# Substitutions in a minibinder against a phosphotyrosine protein phosphatase

The target was a phosphotyrosine protein phosphatase from Pseudomonadota: MKRVLFVCSQNKLRSPTAEQVFSTWPGVEADSAGTNHDAENPLTGELVEWAQIIFVMERTHRNKLSKRFKRHLKARVICLNIPDDYTFMDPALIVLLKARVGPHLI

The starting design was a 90-residue minibinder: SQDEKDARIIKKYRKKVEDLLEKAKNLLKEFGLDGDKKLKHALKRLQNKYKNIKKIIKGGFFEKKWVIELLEKAIERIKELIEEIKKKAQ

In silico complex, binder last:
Amino acid sequence: MKRVLFVCSQNKLRSPTAEQVFSTWPGVEADSAGTNHDAENPLTGELVEWAQIIFVMERTHRNKLSKRFKRHLKARVICLNIPDDYTFMDPALIVLLKARVGPHLI
Amino acid sequence: SQDEKDARIIKKYRKKVEDLLEKAKNLLKEFGLDGDKKLKHALKRLQNKYKNIKKIIKGGFFEKKWVIELLEKAIERIKELIEEIKKKAQ
């Protein structure tokens, strides 16, 4: 069972889409969070420690994760380079997520 | 048809999720655990997960079999939270 965390800014569009898409993948336990204080699920040290792999949507998310949670961060961090251009469960976003996340979950 | 059967299963599982979420909320209050930040956060996360599943259902673009899987996982997670609440109340 691989614990996977998806991170964007607000946790409303990109990271919740990723959470839903990969939540039914065999051997994957998925969660999502946001780097902004007012995010739907604000990122915490406990959640960072829970994760074995962290996927961030953009470099700014990786920078905030590394700066704010340095002592909790043991997981591998992968930047997907997926911009804030998609609605929740957007088919184009799902295609990108499967292509960029999938190889790391095999 | 199988599509009509899957639609009925989705309706049944939505009600089950709603009932289990309400049960978890009520148990927190009954046991005086509604001040427990970790348990309240876990409930909020499951409420939000269900909200997102409802958006997926309303959109209508996704296979009903996959929606059923999402609901089954949500049901399992809420039952686990309910058992955690009961254990902490002991």

The site on the target comprised a helix bearing Glu19, Gln20 and Thr24, a strand bearing Asp31 and Ser32, and loops presenting Glu40, Asn41, Phe88 and Met89. The binder met it with its second and third helices and the loop between them. Each mutant was compared with the baseline, the best design up to that point. All structures and binding effects were computed rather than measured, and may be mistaken.

## 1. Asparagine 52 to aspartate

In short, changing asparagine 52 to aspartate gave far worse predicted binding. Asn52, on the binder's second helix, had rested against target Phe88, and the mutant could not be placed reliably. As the two side chains are similar in size, the likely cost was a charge beside an aromatic ring.

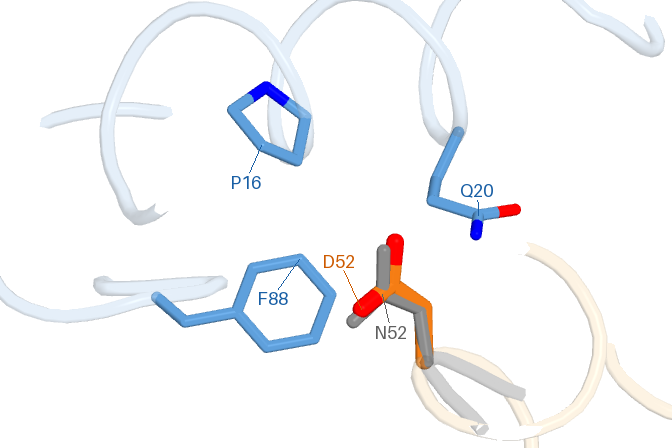
Asparagine 52 (gray) to aspartate (orange), overlaid on the baseline pose, with target Pro16, Gln20 and Phe88 in blue. Dashes in these pictures mark polar contacts in a single prediction; the discussion ignores those that don't recur across predictions.

## 2. Isoleucine 56 to alanine

The isoleucine 56 to alanine mutant was expected to bind far more weakly than the baseline. From the second helix, Ile56 reached target Gln20, Phe88 and Met89, whereas alanine reached only Phe88. Contacts also shifted elsewhere, but the loss of nonpolar bulk at this patch was the simplest explanation.

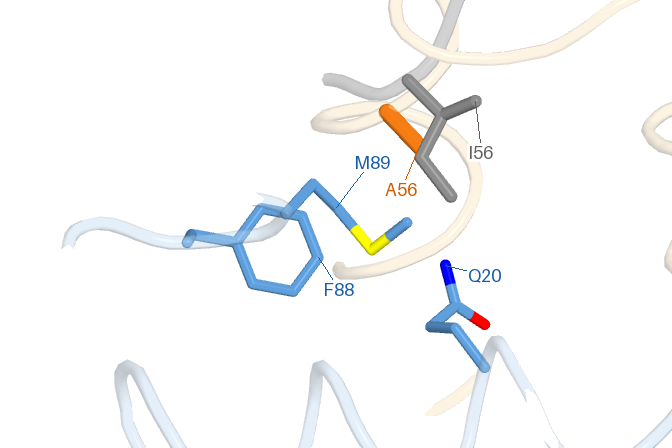
Isoleucine 56 to alanine, with target Gln20, Phe88 and Met89.

## 3. Asparagine 48 to histidine

With asparagine 48 changed to histidine, the binder's hold was predicted to stay about the same. Either side chain lay against target Glu40 from the second helix. Binder Lys49 gained a hydrogen bond to target Ser23, while binder Arg45 lost its salt bridge to target Glu19, among other shifts that may have cancelled out. Asn48 was retained.

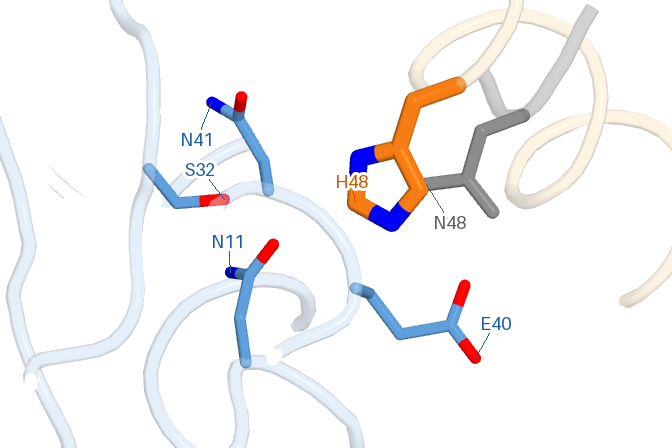
Asparagine 48 to histidine, with target Asn11, Ser32, Glu40 and Asn41.

## 4. Tryptophan 66 to tyrosine

Tryptophan 66 to tyrosine, on the binder's third helix, sent predicted binding sharply down. Trp66 had hydrogen-bonded to target Thr24 and lain against both it and Met89. Tyrosine exchanged these contacts for a hydrogen bond to the backbone of target Gln20, apparently a poor trade.

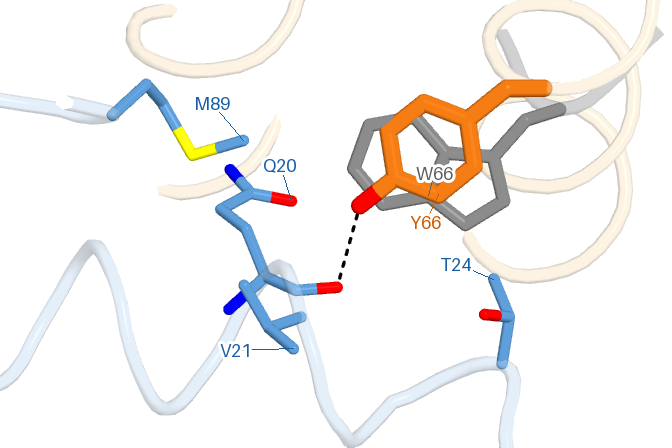
Tryptophan 66 to tyrosine, with target Gln20, Val21, Thr24 and Met89.

## 5. Leucine 70 to asparagine

The binder carrying leucine 70 to asparagine was predicted to bind much less avidly. Leu70, on the third helix, had leaned on target Thr24, and no dependable binding mode emerged for the mutant. A polar amide was presumably a poor replacement for leucine's nonpolar surface.

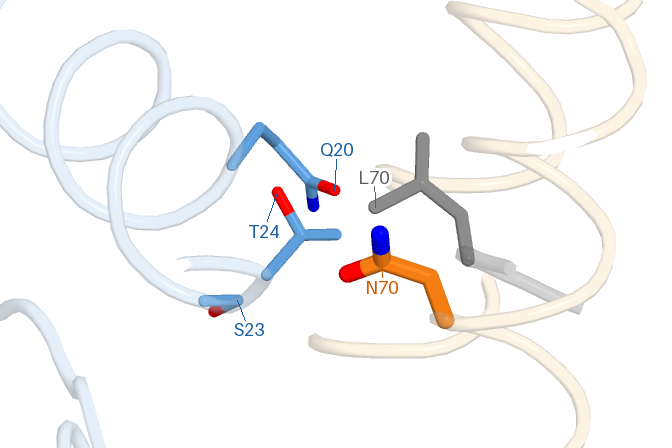
Leucine 70 to asparagine, with target Gln20, Ser23 and Thr24.

## 6. Arginine 45 to proline

The prediction for arginine 45 to proline was far worse binding. Arg45 had formed salt bridges with target Glu19 and Asp31, hydrogen-bonded to the Ser32 backbone and touched Asn41. The mutant's position on the target was uncertain. Proline cannot supply those polar bonds and may also have distorted the second helix.

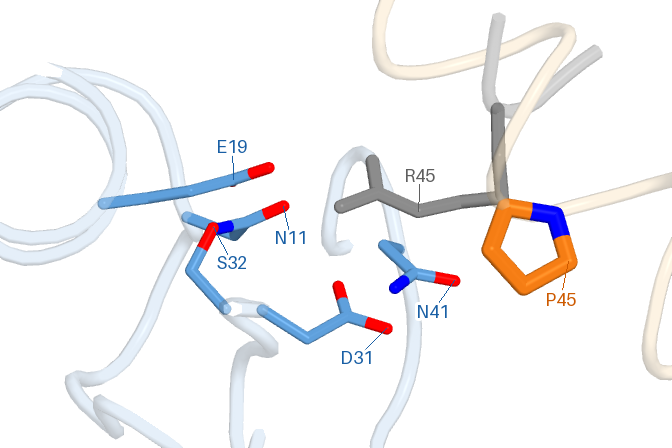
Arginine 45 to proline, with target Glu19, Asp31, Ser32 and Asn41.

## 7. Arginine 45 to glutamate

The arginine 45 to glutamate mutant was expected to bind far more weakly, and it yielded no trustworthy complex. Glutamate suits a helix but would face the like charges of target Glu19 and Asp31. This suggested that the position needed arginine's chemistry as well as an intact backbone.

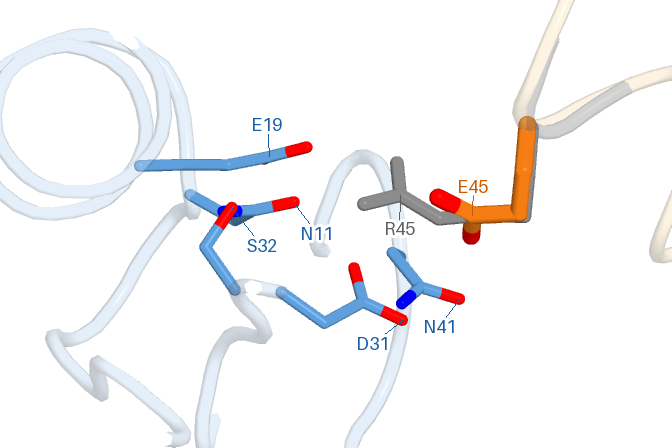
Arginine 45 to glutamate, overlaid on the baseline pose, with target Glu19, Asp31, Ser32 and Asn41.

## 8. Isoleucine 53 to histidine

Once isoleucine 53 was changed to histidine, the modelled hold loosened greatly. Ile53 had only grazed target Gln20, yet the mutant could not be positioned with confidence. Direct contacts did not explain this; histidine may have disturbed packing around the binder's second helix.

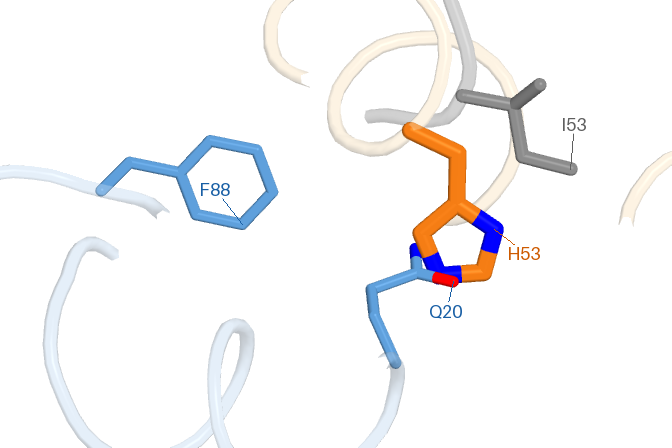
Isoleucine 53 to histidine, overlaid on the baseline pose, with target Gln20 and Phe88.

## 9. Tryptophan 66 to aspartate

Tryptophan 66 to aspartate raised predicted binding, and this mutant became the baseline. Aspartate still touched target Thr24 but lost the hydrogen bond to it and the contact with Met89. Elsewhere, binder Lys49 gained a salt bridge to target Asp31. In the binder's loop, Phe61 met target Met89, and Phe62 gained target Gln20 while losing Ile94. A small residue may have let the binder settle in a way that neither tryptophan nor tyrosine allowed.

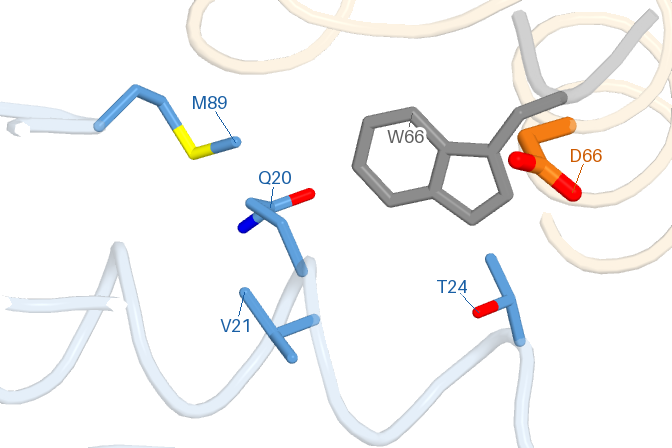
Tryptophan 66 to aspartate, with target Gln20, Val21, Thr24 and Met89.

## 10. Arginine 77 to asparagine

The binder with arginine 77 changed to asparagine was predicted to bind less avidly than the new baseline. Arg77, on the third helix, had brushed target Asp31, while asparagine made no consistent contact. Longer-range attraction to that carboxylate may have been lost.

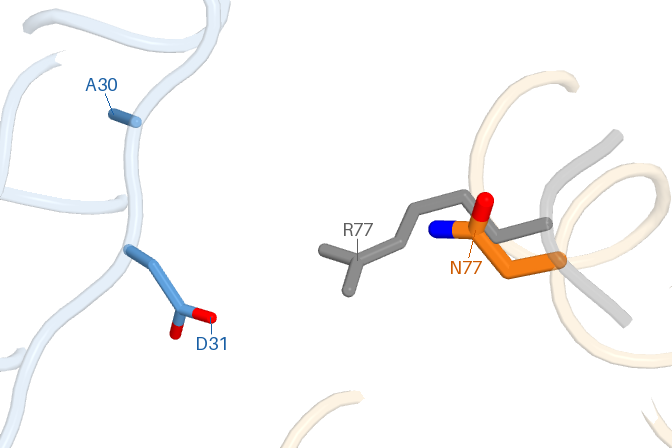
Arginine 77 to asparagine, with target Ala30 and Asp31.

## 11. Glutamate 69 to isoleucine

For glutamate 69 to isoleucine, the computed verdict was better binding, and the substitution joined Asp66 in the baseline. Glu69, on the third helix, had rested on target Thr24, whereas isoleucine only skimmed Ser23 and Thr24. The contacts did not account for the gain, which may have come from removing a negative charge near binder Asp66 and an acidic site.

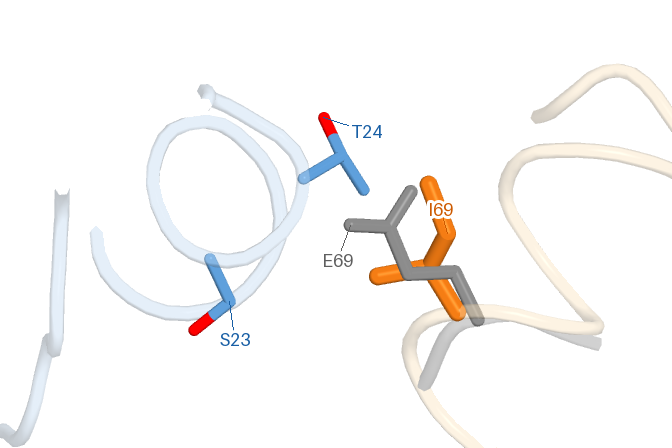
Glutamate 69 to isoleucine, with target Ser23 and Thr24.

## 12. Leucine 70 to alanine

The leucine 70 to alanine mutant was expected to bind much more weakly than the baseline. Leucine's contact with target Thr24 disappeared, and alanine found no steady partner. Together with the asparagine mutant, this implied a need for both reach and nonpolar character.

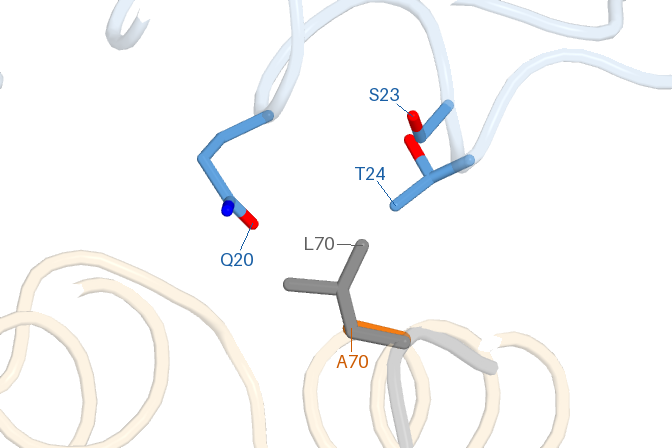
Leucine 70 to alanine, with target Gln20, Ser23 and Thr24.

## 13. Asparagine 48 to histidine

When asparagine 48 was changed to histidine alongside Asp66 and Ile69, the predicted hold was essentially unaltered. Histidine kept the contact with target Glu40 and added Asn41. Binder Lys51 gained a salt bridge to target Glu40, but binder Arg45 and Lys49 lost theirs to target Asp31. Gains and losses again seemed to balance, and Asn48 stayed.

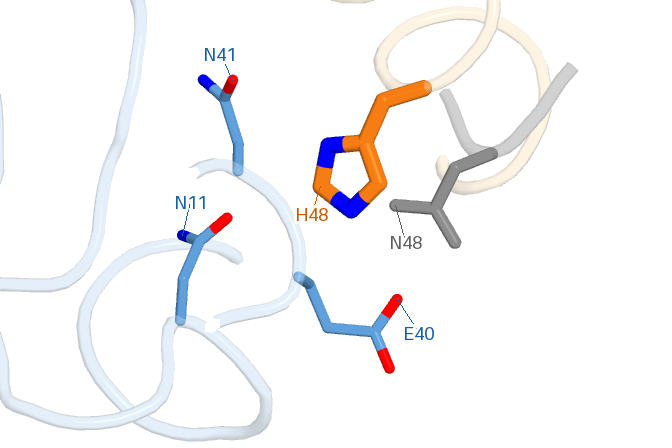
Asparagine 48 to histidine, with target Asn11, Glu40 and Asn41.

## 14. Isoleucine 69 to valine

Isoleucine 69 to valine left predicted binding about level with the baseline. Both side chains made only glancing contact with target Ser23 and Thr24, so isoleucine's extra carbon appeared to matter little. Ile69 was kept.

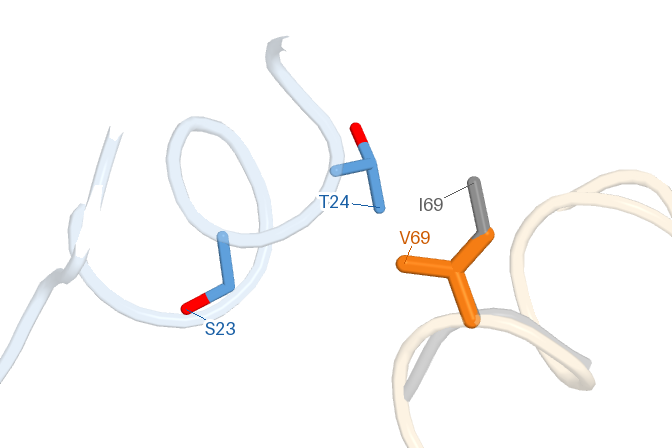
Isoleucine 69 to valine, with target Ser23 and Thr24.

## 15. Phenylalanine 62 to methionine

The binder bearing phenylalanine 62 to methionine was predicted to bind more avidly, and it became the baseline. From the binder's loop, Phe62 had contacted target Gln20, Val21, Thr24 and Met89; methionine retained only Gln20 and Met89. Its flexible chain may have fitted more comfortably than a rigid ring, although the contacts alone did not show why.

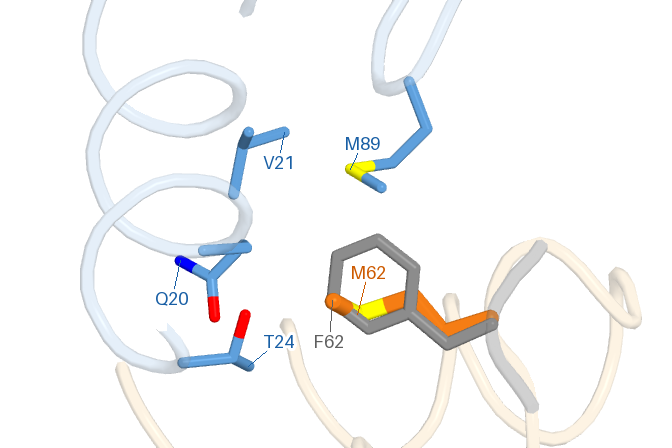
Phenylalanine 62 to methionine, with target Gln20, Val21, Thr24 and Met89.

## 16. Isoleucine 56 to valine

In brief, isoleucine 56 to valine brought no appreciable change in predicted binding, and Ile56 remained. Unlike alanine, valine preserved the contacts with target Gln20, Phe88 and Met89, suggesting that a smaller branched side chain sufficed.

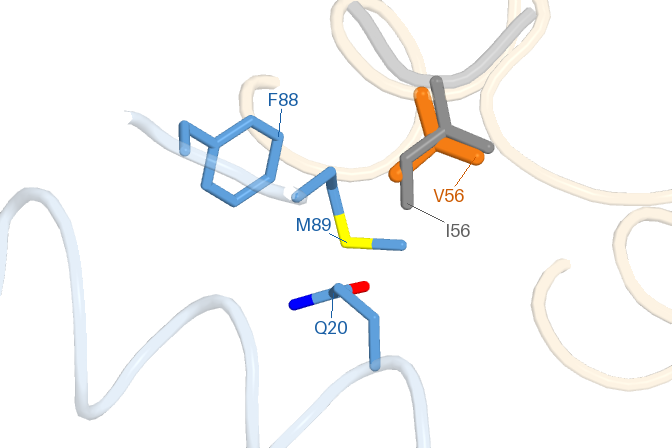
Isoleucine 56 to valine, with target Gln20, Phe88 and Met89.

## What the predictions favored

The best design combined tryptophan 66 to aspartate, glutamate 69 to isoleucine and phenylalanine 62 to methionine. Its interface was modelled with confidence, and it was predicted to bind far better than the starting design: SQDEKDARIIKKYRKKVEDLLEKAKNLLKEFGLDGDKKLKHALKRLQNKYKNIKKIIKGGFMEKKDVIILLEKAIERIKELIEEIKKKAQ

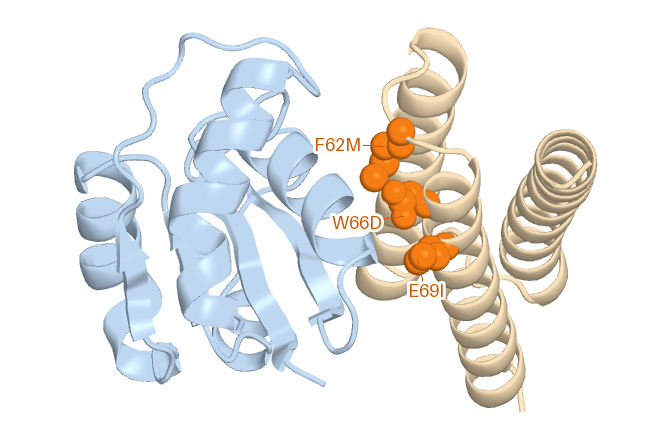
The final complex, with the target in pale blue, the binder in pale orange and the substituted side chains as orange spheres.

The predictions favored positive charge opposite target Glu19 and Asp31, supplied by binder Arg45 and Lys49 and, more distantly, Arg77. Against target Gln20, Phe88 and Met89, they favored isoleucine or valine at binder position 56, methionine over phenylalanine at 62, and neutral asparagine over aspartate at 52. Around target Thr24, the preferred binder residues were leucine at 70, aspartate rather than tryptophan or tyrosine at 66, and a branched nonpolar residue at 69. Binder position 48 accepted asparagine or histidine. The substitutions to avoid, on these predictions, were acidic residues at 45 or 52, proline at 45, histidine in place of Ile53, alanine at 56 or 70, tyrosine at 66, and asparagine at 70 or 77.